Researcher: Which surface of the target does this minibinder cover?

Modeller: It covers the end of a helix, the following loop and a pair of arginine-rich strands on an HTH lysR-type domain-containing protein from Saccharospirillaceae. The complexes are computed models, so every binding outcome is a prediction rather than a measurement.

Researcher: The target sequence is: MIDLNLYRVFDAVYRERNLTLAGRRLGVSQPAVSNALGRLRSHYNDPLFIRRGREMRPTALAERIVPTVQQALMMLGETLEPGR

The 69-residue starting binder is: SNKEYQALLKKISEKYIKKLEKKEKETKDPDDKSEIKSYIDFGKDMLKKKNYEVAYRHLAKAAKKFGVL

Structure prediction before any mutation:
């Protein structure tokens, strides 16, 4: 069973396109972000993000799963903010 | 046999990594250079985990994209 916190990391990297900024968004170190991303890469058998210059560019597979991941995280966020 | 097929995929993947490493050194555009490096790193990680089909698939894609078949 995959850890939902890994998907929080995935979303942060997607939004920031940068591992250091993703870590700042989540309040964790960049190595922790990199480790979580590595676990997701092994699960999906896909790089999910490819470095291009200073930016982490999502792969086609990452783009495909983004809507579902973000919807799931939004629904969990609604349980923490009642009435929204 | 399946072992022979896996050994072939491993050897092809290692060959592509060497070609991509040479291409990465020759590449001056920092965007392309970092992209090639990302595929090399992912391919090496998959080889370490003995996931030879995944290594081959992504390394072959990179080799085609960067003209080092």
């Amino acid at each position: 069973m995959i850890d939902l916190n890994l998907y929080r990391v995935f979303d942060a990297v997607y939004r920031e396109r940068n591992l250091t900024l993703a870590g700042r968004r989540l309040g964790v170190s960049q190595p922790a972000v990199s480790n979580a991303l590595g676990r997701l890469r092994s699960h999906y058998n896909d790089p999910l993000f490819i470095r291009r210059g200073r930016e982490m560019r999502p792969t086609a597979l990452a783009e495909r799963i983004v809507p579902t991941v973000q919807q799931a995280l939004m629904m969990l966020g609604e349980t923490l903010e009642p009435g929204r | 046999s399946n072992k022979e097929y896996q050994a072939l995929l491993k050897k092809i993947s290692e060959k592509y990594i060497k070609k991509l490493e040479k291409k990465e050194k020759e590449t001056k555009d920092p965007d392309d250079k970092s992209e090639i490096k990302s595929y090399i790193d992912f391919g090496k990680d998959m080889l370490k985990k003995k996931n030879y089909e995944v290594a081959y698939r992504h390394l072959a894609k990179a080799a085609k994209k960067f003209g080092v078949l």

How do they meet?

Modeller: The binder's second helix runs along target I50, R51 and R52 and reaches R41 and S42. Its third helix lies against the target loop of N45, D46 and P47. Each design mutates the template, meaning the best binder so far.

Researcher: What does S38L do? In the second helix, this serine rests on target I50 and hydrogen-bonds to the R51 backbone.

Modeller: The modelled interface deteriorates sharply, and no reliable pose emerges. Leucine cannot make that hydrogen bond and may be too bulky so near the strand.

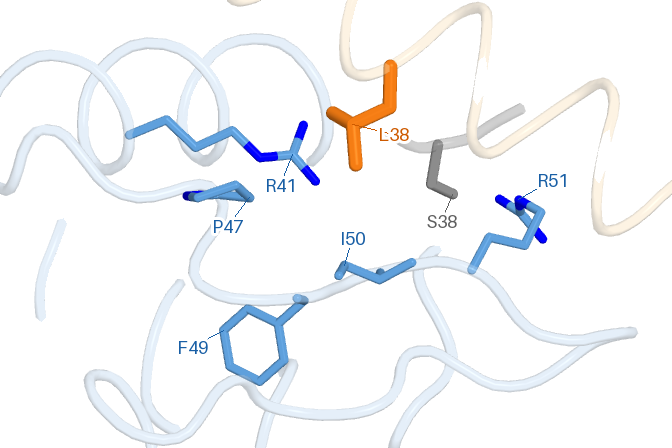
S38L is shown near target R41, I50 and R51, with the old side chain gray, the new one orange and target residues blue. Throughout, dashed lines are the polar contacts of just the one model drawn; the text counts only contacts that most of the models share.

Researcher: And P30H with D31Q? Binder P30 grazes target G53, while D31 lies against target R52.

Modeller: That design is far inferior by the score. Its placement is uncertain, and I cannot separate the effects of the two mutations.

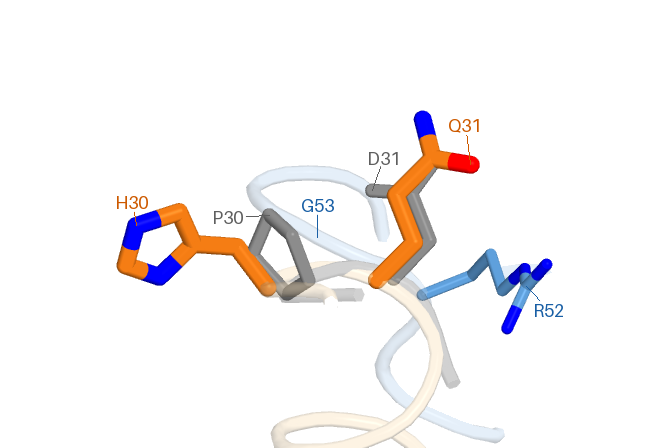
P30H and D31Q appear beside target R52 and G53.

Researcher: Binder E35 touches target I50, pairs backbone to backbone with R51, and forms salt bridges with R52 and R57. What about E35M?

Modeller: The result is a large deterioration, with no dependable pose. Methionine offers length without charge, which suggests that the salt bridges matter.

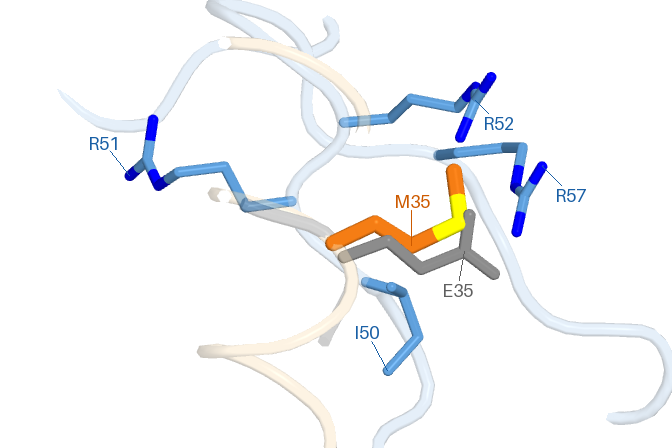
E35M is laid onto the template's pose beside target I50, R51, R52 and R57.

Researcher: How does D31R fare, replacing the aspartate against target R52?

Modeller: It is inferior by the score, and the binder's position is unresolved. An arginine next to a target arginine plausibly brings repulsion.

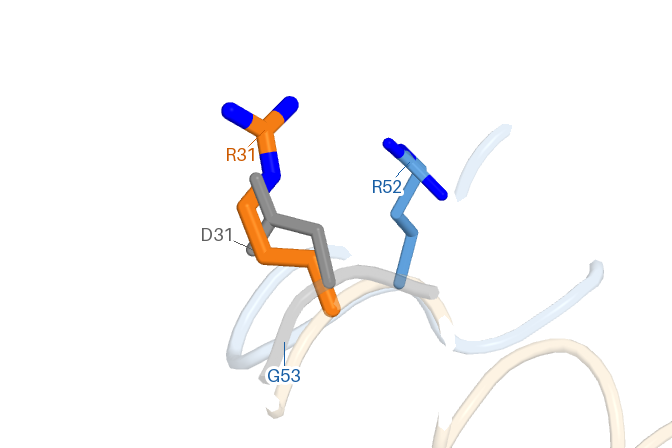
D31R is drawn with target R52 and G53.

Researcher: What about D31Y with E35S, changing both that contact with target R52 and the glutamate bridging to target R52 and R57?

Modeller: The modelled interface deteriorates greatly, leaving no trustworthy arrangement. Losing the glutamate could be enough, though the tyrosine may contribute.

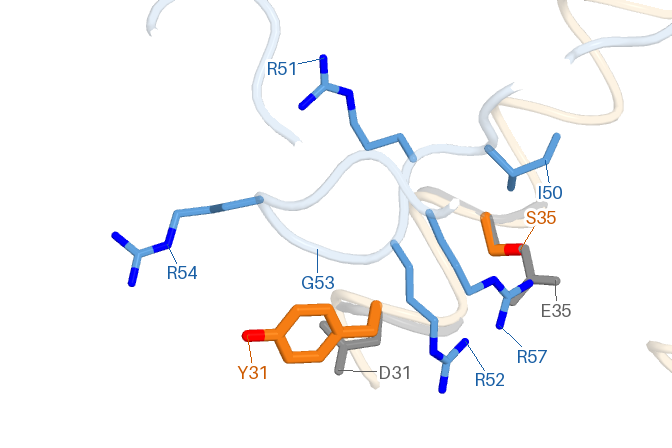
D31Y and E35S are overlaid on the template's pose near target I50, R52, G53 and R57.

Researcher: In the third helix, binder H58 hydrogen-bonds to the target N45 backbone and leans on D46 and P47. What follows from H58W?

Modeller: The modelled interface improves greatly, and this becomes the template. Tryptophan keeps the same contacts, while binder S34 loses its hydrogen bond to the target R51 backbone. The larger ring probably covers the loop more fully while still offering an NH donor.

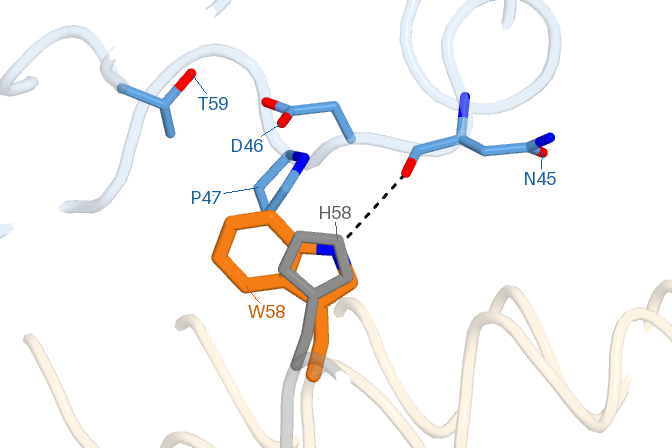
H58W is shown with target N45, D46, P47 and T59.

Researcher: And W58F, replacing that tryptophan on the target loop?

Modeller: By the score it is inferior. Phenylalanine still meets target D46 and P47 but loses the bond to N45. The missing donor, the smaller ring or both may be responsible.

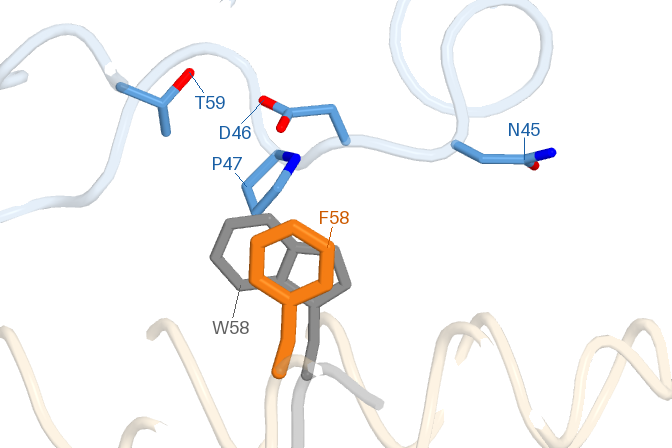
W58F appears with target N45, D46, P47 and T59.

Researcher: Nearby, binder V54 sits against target N45. What does V54T do?

Modeller: It gives a superior score and is carried forward. Threonine touches the same residue, so the contacts do not explain the gain. A similarly shaped but more polar side chain may suit the asparagine better.

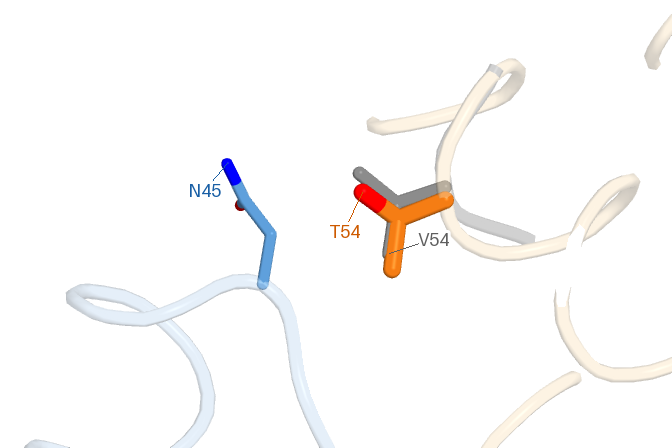
V54T is drawn beside target N45.

Researcher: What about Y39F, where the binder's tyrosine rests on target I50?

Modeller: The score is essentially level, so the template keeps tyrosine. Phenylalanine also rests on I50, suggesting that the hydroxyl adds little. Binder K65 also comes near the like-charged target R52.

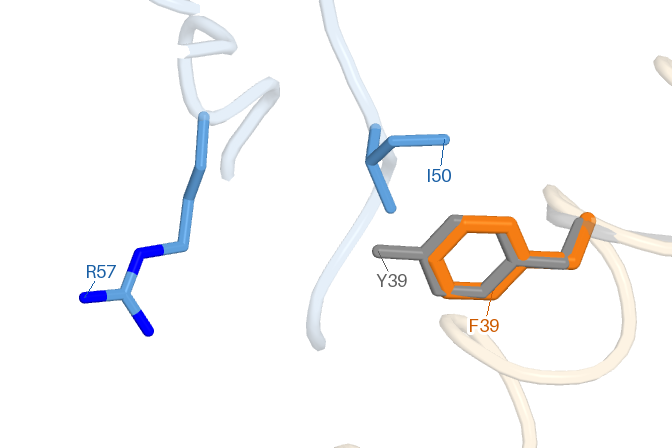
Y39F is shown near target I50 and R57.

Researcher: How about W58L, given the tryptophan's contacts with target N45, D46 and P47?

Modeller: The modelled interface deteriorates severely. Leucine retains only P47. Binder S38 stops packing against target R51, although binder S34 regains its bond there. Alongside the phenylalanine result, this suggests that the loop favors a broad aromatic surface.

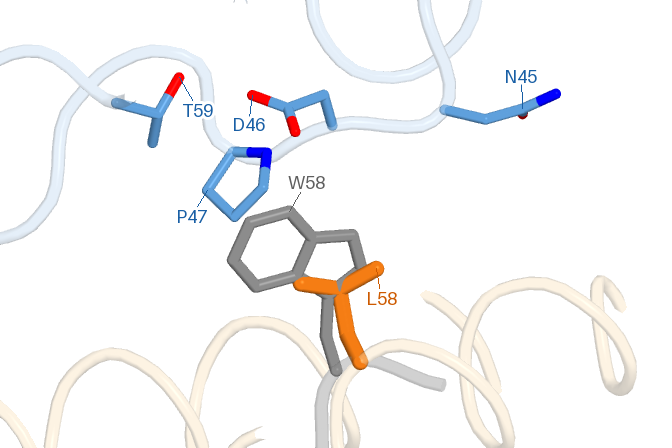
W58L appears beside target N45, D46, P47 and T59.

Researcher: Binder D32 forms a salt bridge with target R52, and binder M46 just brushes target S42. What happens with D32W and M46Y?

Modeller: The pair is far inferior by the score and cannot be placed reliably. Removing the charge or adding bulk at either site could account for it.

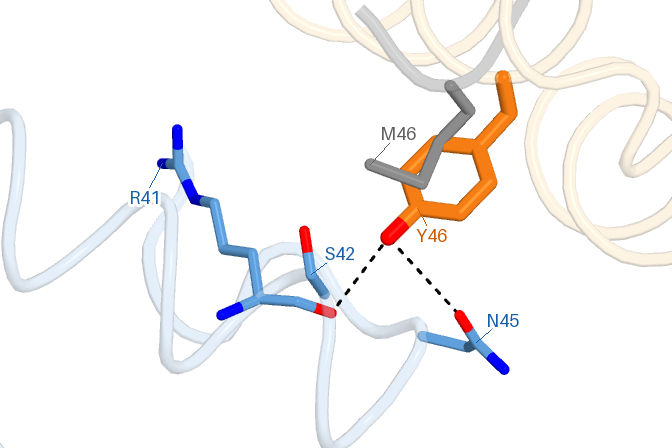
M46Y is drawn with target R41, S42 and N45.

Researcher: And P30K with R57K? The proline skims target G53, and the binder's own R57 hydrogen-bonds to the target N45 backbone.

Modeller: The modelled interface holds about steady, and neither mutation is kept. Binder K30 still skims G53, while K57 has no lasting target contact. Neither original side chain appears essential.

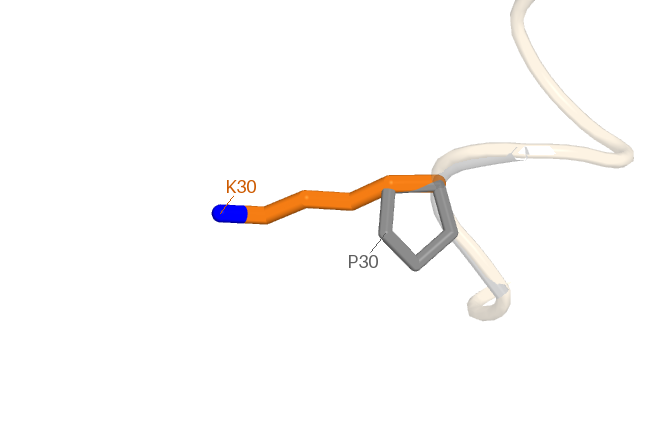
P30K is shown with no target residue close enough to draw.

Researcher: What about S38T with D45Q? Binder S38 now touches target I50 and R51 and bonds to the R51 backbone, while binder D45 has no consistent partner on the target.

Modeller: The modelled interface improves, and both mutations join the template. Binder T38 keeps the I50 contact and the hydrogen bond, and Q45 bonds to the backbone of target G38. Binder D31, S34 and E35 gain contacts with target G53, R51 and R52, respectively. Meanwhile, binder N51 and R57 lose their bonds to target N45, and binder W58 now lies on target P47 and T59. A retained small hydroxyl side chain and glutamine's longer reach may both help, but neither mutation is isolated.

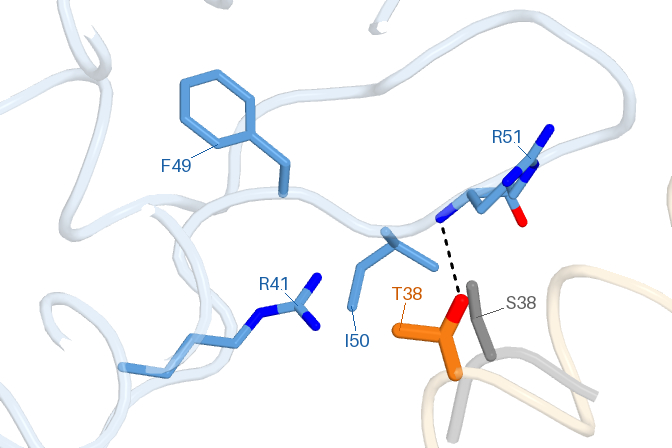
S38T appears with target R41, F49, I50 and R51.

Researcher: Then what do E35Q and W58Y do together? The glutamate bridges to target R52 and R57, and the tryptophan covers target P47 and T59.

Modeller: They make the design much inferior by the score, with no settled pose. Neutralizing the glutamate is a plausible cause, but the smaller ring could share the blame.

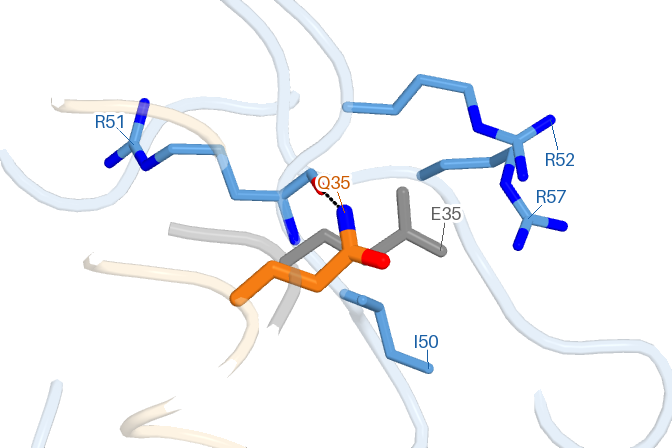
E35Q is shown beside target I50, R51, R52 and R57.

Researcher: And E35I alone, at that same contact with the target strands?

Modeller: The modelled interface deteriorates steeply. Isoleucine preserves the packing against target I50 and R52 and the backbone bond to R51. The glutamate's salt bridges vanish, however, as does the one from binder D32 to target R52. Packing apparently cannot substitute for charge here.

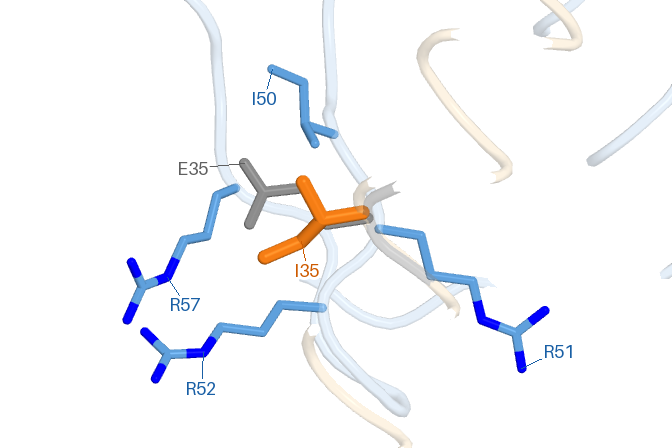
E35I is drawn with target I50, R51, R52 and R57.

Researcher: Binder F42 nestles against target R41, N45, D46 and P47, while binder R57 now scarcely reaches target N45. What about F42E with R57H?

Modeller: This design is far inferior by the score. Binder E42 touches target R41 and forms a salt bridge with it but leaves the loop, and H57 remains marginal. The pose shifts, with binder D31 replacing D32 as the salt-bridge partner of target R52. The new charge pair probably cannot repay the lost aromatic packing, though the histidine may also matter.

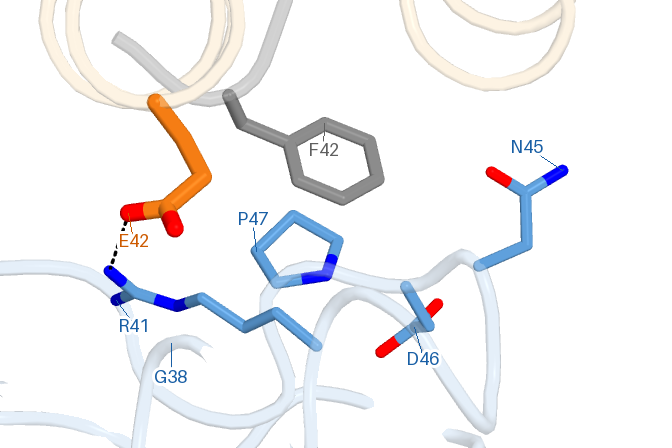
F42E appears near target G38, R41, N45, D46 and P47.

Researcher: What does D31S do, now that this aspartate touches target R52 and bonds to the G53 backbone?

Modeller: The score hardly moves, and the template stays. Serine keeps the R52 contact without the hydrogen bond. Negative charge seems dispensable here, even though arginine is disfavored.

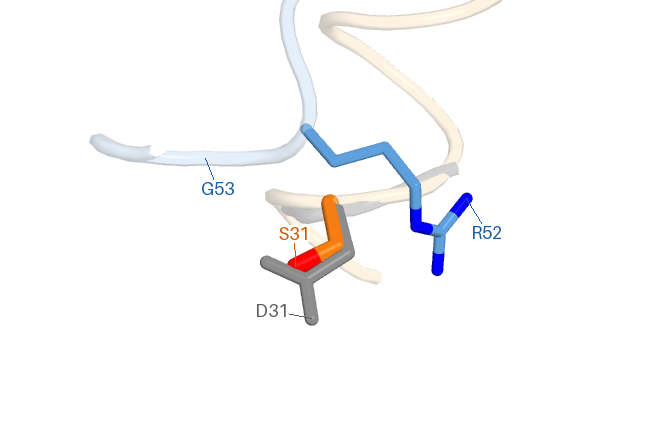
D31S is shown with target R52 and G53.

Researcher: And D32W with F42V, replacing the salt-bridge partner of target R52 and the ring against target R41 and the loop?

Modeller: The modelled interface deteriorates heavily. Binder W32 makes no stable contact, and V42 reaches only target R41. The binder shifts, with its D31 bridging to target R52 and its S34 losing hold of target R51. Either mutation could drive the loss.

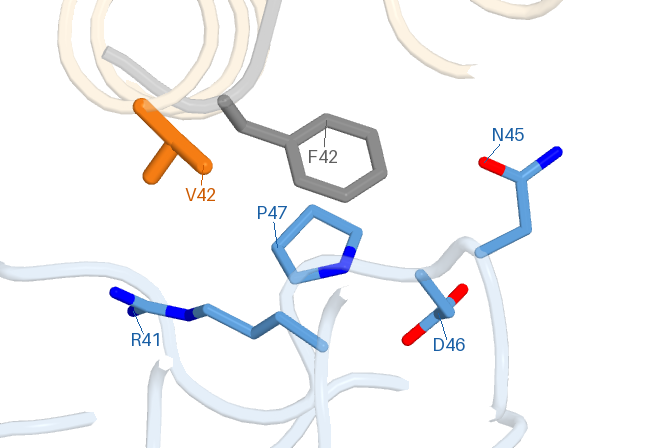
F42V is drawn beside target R41, N45, D46 and P47.

Researcher: Which design is best overall?

Modeller: The one carrying S38T, D45Q, V54T and H58W is far superior to the start by the score, and its interface is predicted with confidence. Its sequence is: SNKEYQALLKKISEKYIKKLEKKEKETKDPDDKSEIKTYIDFGKQMLKKKNYETAYRWLAKAAKKFGVL

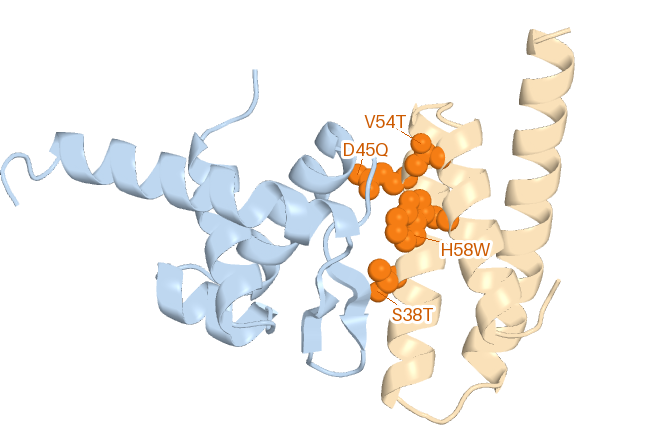
The whole final complex shows the target in pale blue and the binder in pale orange, with side chains that differ from the start as orange spheres.

Researcher: So what does this target want from a binder?

Modeller: Along the strands, the predictions favor glutamate at binder position 35, facing target R52 and R57, probably supported by aspartate at 32. Binder position 38 suits a small hydroxyl side chain that bonds to the target R51 backbone, and position 39 accepts tyrosine or phenylalanine against target I50.

Over the target loop, they favor tryptophan at binder position 58 and threonine at 54. Phenylalanine at 42 and glutamine at 45 also look useful, although that evidence comes from paired mutations. The predictions argue against neutralizing binder position 35, placing leucine at 38 or arginine at 31, and giving up the broad aromatic rings that cover target P47.